Side-chain swaps in a minibinder against a BrnT family toxin

The starting design is a 91-residue minibinder that lays one strand alongside a strand of its target, a BrnT family toxin from Sessilibacter corallicola, and rests its first helix against a target helix. All structures and outcomes here are computed, and statements about binding reflect the predicted quality of the interface, with no experiment behind them.

Target sequence: MSVEDLEFEWDEDKNTVNIFKHGIDFWDAIYIWSDPIRQERYDIEHSNSNEDRWQTIGVSRFGVLMVVYTDKVNFEESDIRIISARKAESHEVKQYQTMTYSNGAML

Starting binder sequence: DLMAILRALASPENIEQYVKIARENEDEIKAKAAAGEGLEVPINVDVNGVQRPVTLVFFKDNLVEIRLMVPVEKDGETVEGPMKVHMLLPQ

The predicted pose of the binder on its target:
């Protein structure tokens, strides 16, 4: 599913902190859901019996981002709740790039 | 080691396996896609000589999602957690 097919929500105070700390507005971060080769890893450290959190790595107009989200939304119409967003670190970019290489590109 | 697993998933040998499965199931993939779903195919992939279970989920337009358990650090210990990776298969 792409960004046009999903409804996003977040805490506006958390977005304000995220912009201050990381320079990333959640409005810009949601576009990684239009990246068909994004990677999602269960956030075992911050998940619990009441809430599953995921770490998503995908490309945006600002480069590769890491976005933490949950599908435990506060509003019935929402699909995804954004928790935090930042630029991916170099090891995360390398992880992302491993899956973008296909063996068929060598003609 | 996570990078070793990802590197193996994207190896030419494993990608050829995914392509073969997609071609053998082309009609089912189209039927699932018409229902807004992916075709789930559990397989084992070779990771440096060790067979590792994964579930392939084939979508339209050569998109495949690979679902697997990967090592993750929790409180100084290595445990397993679920991961989903996506790949555009070559034609």
């Amino acid at each position: 599913m792409s960004v046009e097919d999903l409804e996003f929500e977040w805490d506006e105070d958390k977005n304000t902190v995220n912009i201050f700390k990381h320079g990333i507005d959640f409005w810009d971060a949601i576009y990684i859901w239009s990246d068909p080769i994004r990677q999602e890893r269960y956030d075992i450290e911050h998940s619990n019996s009441n809430e599953d959190r995921w770490q998503t790595i995908g490309v945006s107009r600002f480069g590769v981002l890491m976005v933490v989200y949950t599908d435990k939304v506060n509003f019935e119409e929402s699909d995804i709740r954004i928790i935090s967003a930042r630029k991916a670190e170099s090891h995360e970019v390398k992880q992302y790039q491993t899956m973008t290489y296909s063996n068929g590109a060598m003609l | 080691d996570l990078m070793a697993i990802l590197r193996a998933l994207a190896s030419p040998e494993n990608i050829e396996q995914y392509v073969k499965i997609a071609r053998e199931n082309e009609d089912e993939i189209k039927a699932k896609a018409a229902a807004g779903e992916g075709l789930e195919v559990p397989i084992n992939v070779d990771v440096n000589g060790v067979q590792r279970p994964v579930t392939l989920v084939f979508f339209k337009d050569n998109l495949v999602e690979i679902r697997l358990m990967v090592p993750v650090e929790k409180d100084g210990e290595t445990v397993e957690g679920p991961m989903k990776v996506h790949m555009l298969l070559p034609q």

In the binder's fourth strand, Pro82 and Lys84 make backbone hydrogen bonds with target Tyr42 and Glu40, and both lie against target Trp54. Met83, Val85 and His86 continue the contact along the target's Ile37 to Arg41 stretch. From the first helix, binder Met3, Leu6 and Ala10 cover target Lys94, Gln95, Thr98 and Met99. Every swap is in the binder, and each variant is compared with the baseline, the best design up to that point.

The first variant, E80D, is about as likely to bind as the starting design, by the model, and is not kept. Position 80, in the fourth strand, only grazes target Ile44 as either Glu or Asp. Shortening the side chain preserves its charge and costs no substantial contact.

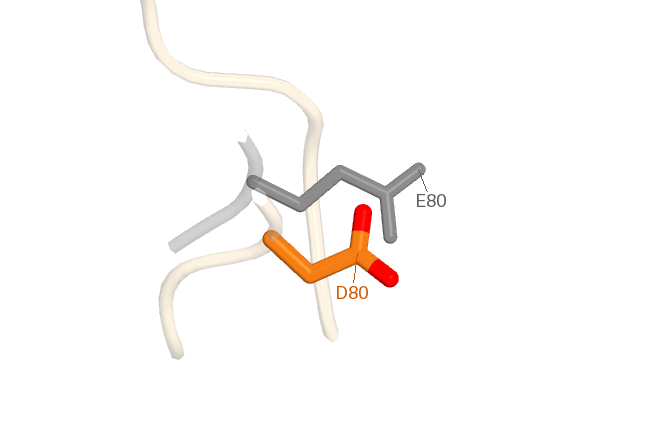
The E80D swap, with no target residue near enough to draw; close-ups show the old side chain in gray, the new in orange and any target residues in blue. The close-ups each come from a single predicted structure, whose polar contacts are dashed; the text goes by what most predictions agree on, which may be fewer bonds.

L6F/A10G/L88I is predicted to destabilize the complex severely. In the first helix, Phe6 reaches target Gln39 but gives up the Thr98 contact that Leu6 made, while Gly10 loses most of alanine's contact with Met99. Ile88, in the fourth strand, settles against target Pro36. A bulky ring may fit poorly between the helices, and glycine tends to weaken a helix, but the three effects cannot be separated.

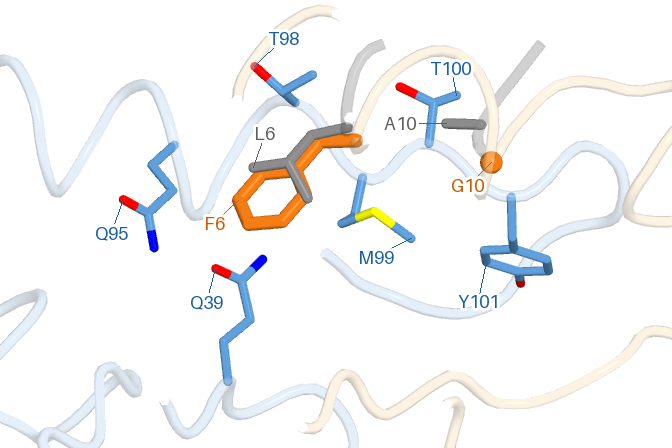
The L6F and A10G swaps, with target Gln39, Gln95, Thr98 and Met99 among the residues drawn.

With L88Q alone the predicted effect is positive, and this variant becomes the baseline. Leu88 only brushed target Ile37, and Gln88 is similarly loose against Pro36, Ala105 and Met106. The more telling change is next door, where binder Met87 gains a backbone hydrogen bond with target Pro36, extending the strand pairing. Binder Lys84 also packs against target Glu40, although binder Glu65 now lies near that same acid and Met83 loses contact with target Arg41. A polar residue may suit this lightly buried position and let the strand end lie better.

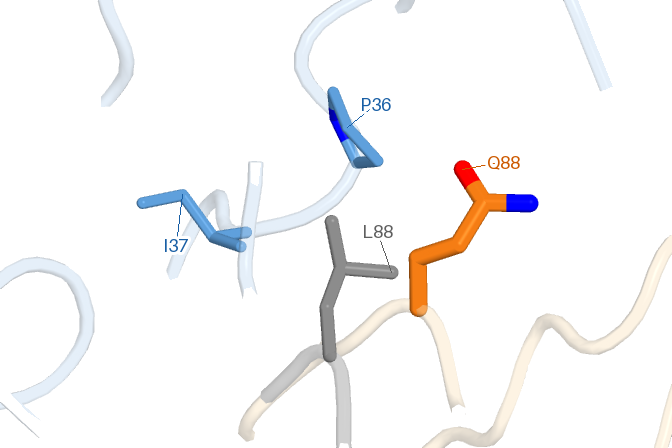
The L88Q swap beside target Pro36 and Ile37.

A10Y makes the binder less likely to bind, by the model. Tyr10 rests on target Met99 as alanine did, but binder Val85 loses its contact with Met99 and binder Arg7 its contact with Thr98. A new hydrogen bond from binder His86 to target Glu40 does not compensate. The large ring probably disturbs the way the helix and strand share Met99.

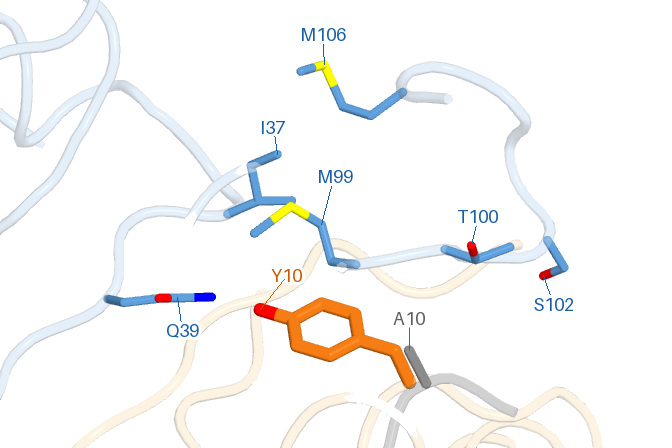
The A10Y swap, with target Met99 and nearby residues including Ile37 and Gln39.

For P82N, the predicted effect is strongly negative. In the baseline, Pro82 hydrogen-bonds through its backbone to target Tyr42 and sets its ring against Tyr42 and Trp54. With Asn there, the model cannot place the binder reliably, so no new contacts can be described. Proline offers a rigid, nonpolar surface well suited to aromatic neighbors, and a flexible polar amide presumably cannot replace it.

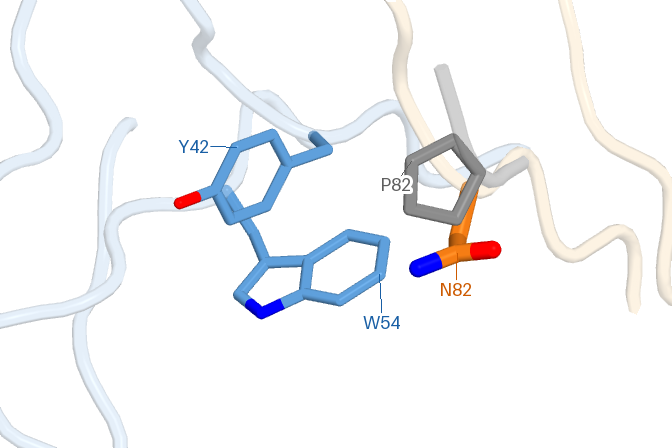
The P82N swap near target Tyr42 and Trp54, with the variant laid onto the baseline's pose.

M83I/K84P/M87R is also far less likely to bind, by the model, and again yields no trustworthy arrangement of the two chains. All three positions lie in the pairing strand, where Met83 touched target Gln39, and Lys84 and Met87 made backbone hydrogen bonds with Glu40 and Pro36. Proline lacks the amide hydrogen used in strand pairing, which makes K84P a reasonable suspect, though it is not tested alone.

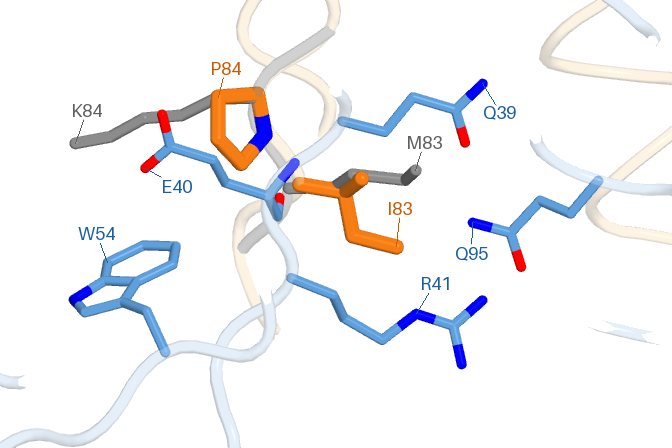
The K84P and M83I swaps, laid onto the baseline's pose, with target Gln39, Glu40, Arg41, Trp54 and Gln95.

The combination L2Y/M3Q/M87I is predicted to destabilize the complex greatly. At the start of the first helix, Tyr2 adds hydrogen bonds to target Arg41 and Gln95, but Gln3 drops methionine's contact with Lys94, and binder Leu6 loses Thr98. In the strand, Ile87 packs against target Met99 and lacks the backbone bond to Pro36. The losses in both regions may outweigh the new polar contacts, with no single swap clearly responsible.

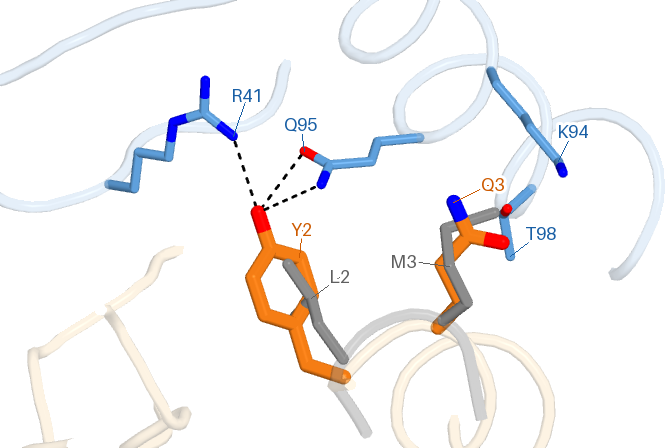
The M3Q and L2Y swaps, with target Arg41, Lys94, Gln95 and Thr98.

E80K has an essentially neutral predicted effect, and the baseline stands. Lys80 skims target Ile44 just as Glu80 does. Since Glu, Asp and Lys perform alike, the target appears indifferent to charge at this position.

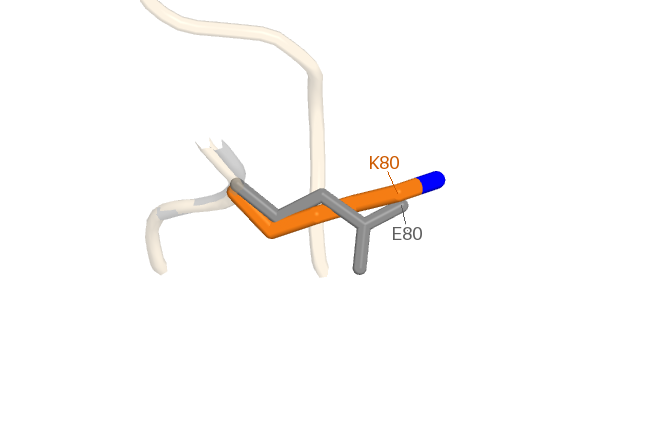
The E80K swap, with no target residue within drawing distance.

F59Q is predicted to stabilize the complex and is carried forward. Phe59, in the second strand, has no consistent contact with the target, and Gln59 makes only a glancing one with Met1. Elsewhere, binder His86 exchanges a hydrogen bond to the backbone of target Arg38 for one to Glu40. These small changes do not clearly explain the gain, though a polar side chain may be better accommodated here than an aromatic ring with no target partner.

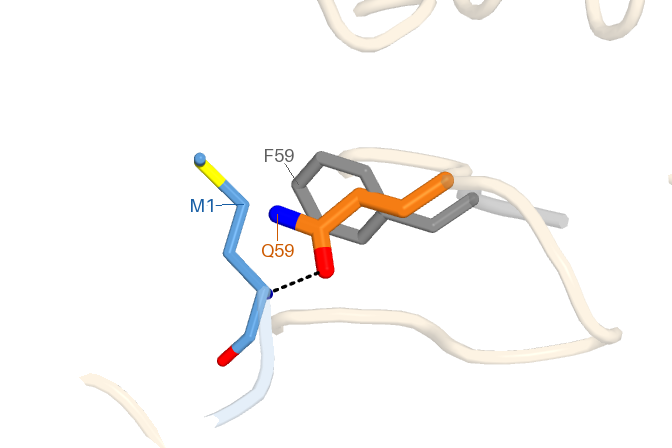
The F59Q swap beside target Met1.

N48D leaves the predicted likelihood of binding about where it was and is not adopted at this point. The residue sits in a binder loop, and neither the amide nor the acid engages the target in any lasting way.

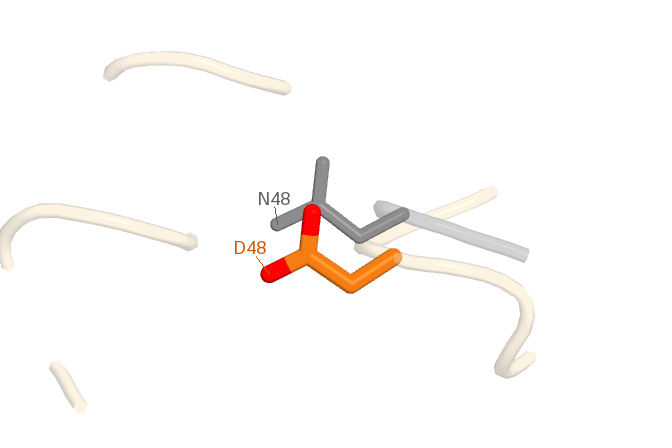
The N48D swap, with no target residue close enough to appear.

The predicted effect of Q59N/K60A/M87R is negative. Asn59 loses the faint contact with target Met1, and Ala60 removes the salt bridge between binder Lys60 and target Asp5. Arg87 keeps the backbone bond to target Pro36, and it both packs on Met99 and hydrogen-bonds to that residue's backbone. Losing the charge pair is a plausible cause of the decline, but the other two swaps may contribute.

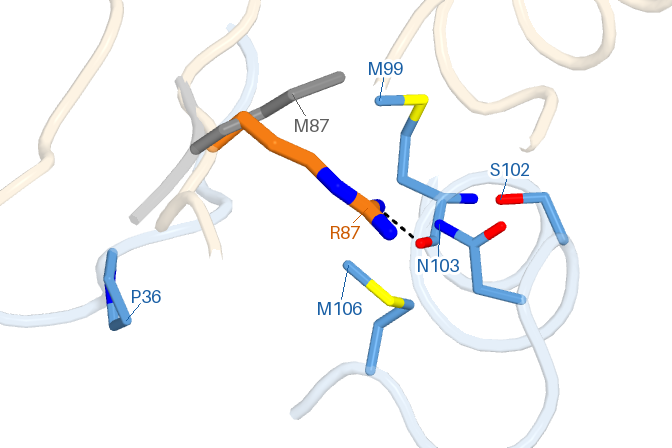
The M87R swap, with target Pro36, Met99, Ser102, Asn103 and Met106.

By the model, M83D is much less likely to bind. Met83 lies against target Gln39, whereas Asp83 packs against Arg41 and forms a salt bridge with it. Binder Leu6 also loses contact with target Gln95. A likely explanation is that this central site needs a long nonpolar side chain, and that one salt bridge cannot repay the cost of stripping water from a carboxylate. Aspartate is also a poor strand former.

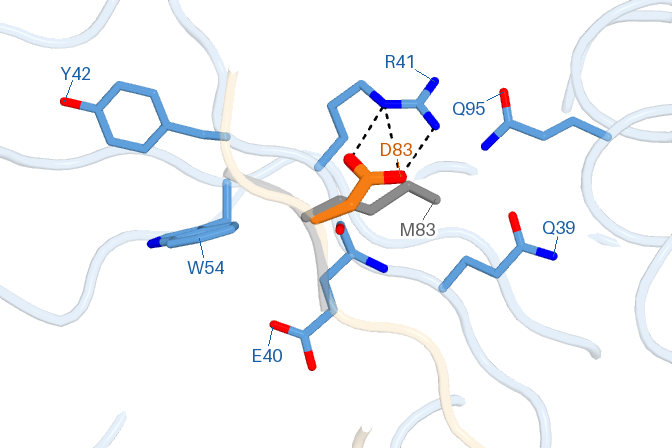
The M83D swap, with target Gln39 through Tyr42, Trp54 and Gln95.

K30R is predicted neither to stabilize nor to destabilize the complex appreciably, and it is set aside. Position 30 is in the second helix, without sustained target contact before or after, and the swap conserves its positive charge.

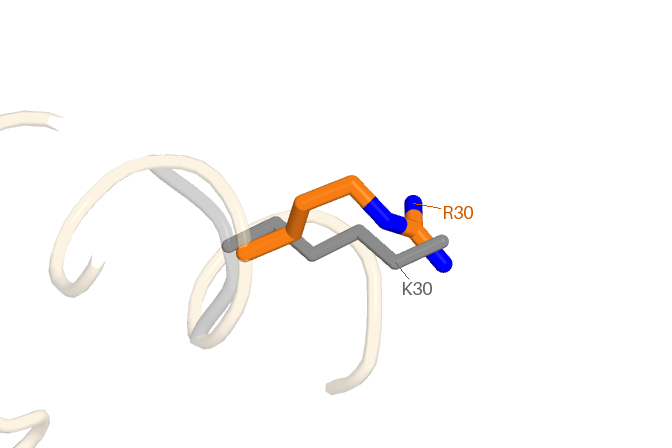
The K30R swap, with no target residue near enough to show.

N48D/V72A/G81V is more likely to bind, by the model, and becomes the baseline. Gly81, in the fourth strand, made no stable contact, but Val81 packs against target Arg41, Tyr42 and Ile44. Binder Val70 also comes to rest on Arg41, while Lys84 loses contact with Trp54. Ala72, in the third strand, grazes target Ile44 as valine did, and Asp48 remains unengaged. Valine favors strands and supplies nonpolar surface that glycine lacks, so the contacts point toward position 81. N48D was neutral alone, but the contributions of G81V and V72A are not separated.

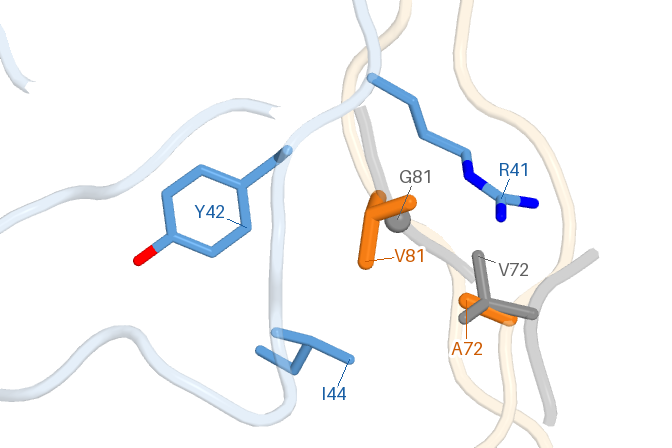
The G81V and V72A swaps, with target Arg41, Tyr42 and Ile44.

L2Y, now on its own, has a negative predicted effect. Leu2 simply packs on target Gln95, whereas Tyr2 packs against and hydrogen-bonds to both Gln95 and Arg41. Binder Arg7 also regains contact with target Thr98. The added contacts do not account for the result, though the ring may crowd Arg41, which binder Val70 and Val81 already cover.

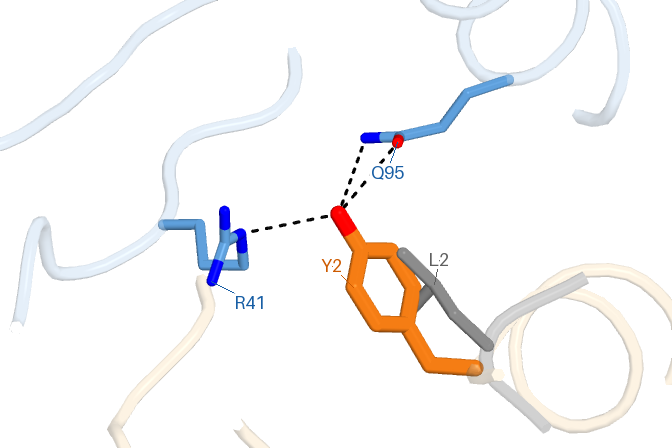
The L2Y swap with target Arg41 and Gln95.

L2R is likewise predicted to destabilize the complex. Arg2 replaces leucine's packing on target Gln95 with a hydrogen bond and lies against target Arg41, bringing two positive charges together. Binder Lys84 recovers its Trp54 contact, without rescuing the variant. Repulsion may matter for arginine, but tyrosine also fares worse, suggesting more generally that a compact nonpolar residue that stays clear of Arg41 fits best.

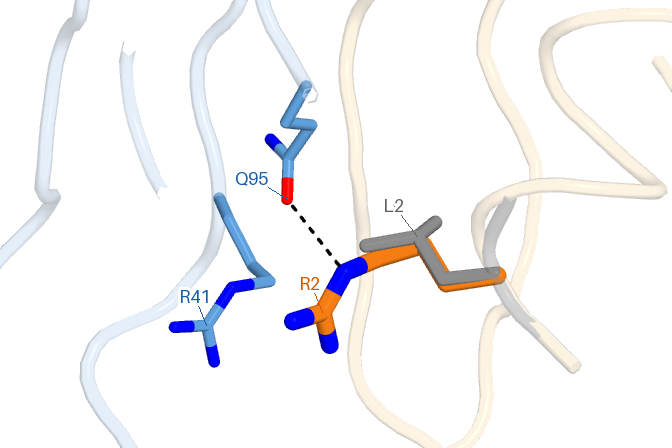
The L2R swap with target Arg41 and Gln95.

A72E/E73Y/V85E has a strongly negative predicted effect, and the binder adopts a different pose. In the third strand, Glu72 packs on target Ile44, and Tyr73 loses the light contacts Glu73 had with Ile44 and Glu45. In the fourth, Glu85 hydrogen-bonds to target Ser102 in place of valine's packing on Met99. Putting a charge on that nonpolar contact could dislodge the strand, but with three swaps and a changed pose this remains an inference.

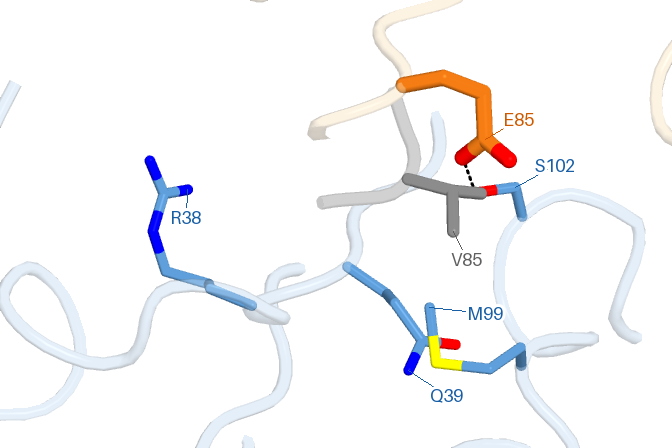
The V85E swap, with target Arg38, Gln39, Met99 and Ser102.

Q59D is about as likely to bind as the baseline, by the model, and is not retained. Asp59 stays at the margin of target Met1, as glutamine does, and binder Lys84 picks up contact with Trp54. Position 59 seems to accept either of these polar residues.

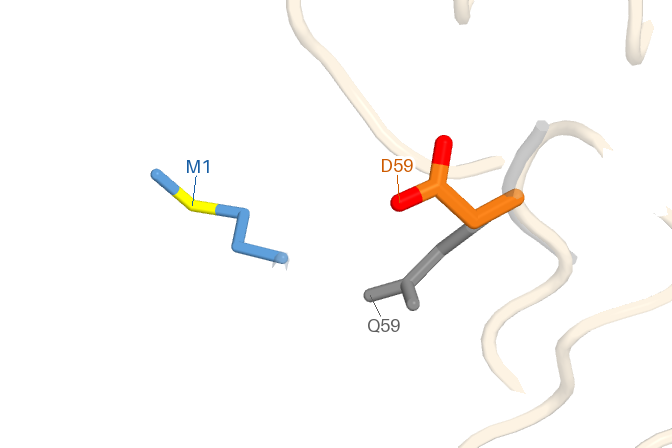
The Q59D swap beside target Met1.

The best design overall carries N48D/F59Q/V72A/G81V/L88Q. By the model, it is far more likely to bind than the starting design, and its interface is predicted with confidence.

Final binder sequence: DLMAILRALASPENIEQYVKIARENEDEIKAKAAAGEGLEVPINVDVDGVQRPVTLVFQKDNLVEIRLMVPAEKDGETVEVPMKVHMQLPQ

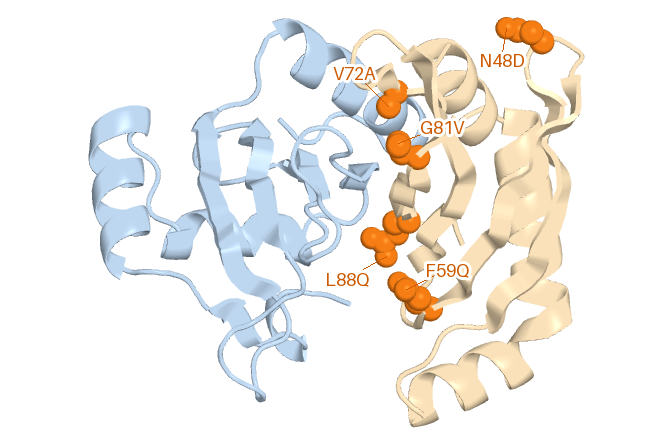
The whole final complex, with the target in pale blue, the binder in pale orange and the side chains that differ from the start as orange spheres.

Against this target, the predictions favor an unbroken binder strand whose backbone at positions 82, 84, 86 and 87 pairs with target Tyr42, Glu40, Arg38 and Pro36. Its main packing side chains are best nonpolar: Pro82 against target Tyr42 and Trp54, Met83 against Gln39 and Arg41, and probably Val81 against Arg41, Tyr42 and Ile44 and Val85 against Met99. On the binder's first helix, they favor Leu2, Met3 and Leu6 over target Gln95 and Thr98, with a small Ala10 at Met99. At the margins, polar residues suit binder positions 59 and 88, and Lys60 appears worth keeping opposite target Asp5, while positions 30, 48 and 80 tolerate the swaps tried.

The predictions disfavor Asn at binder position 82, Asp at 83, Tyr or Arg at 2 and Tyr at 10. Proline at 84, glycine at 10 and an acid at 85 are suspect, although each is seen only alongside other swaps. An added hydrogen bond or salt bridge is not in itself a predicted gain here, particularly where it comes at the expense of nonpolar packing or strand pairing.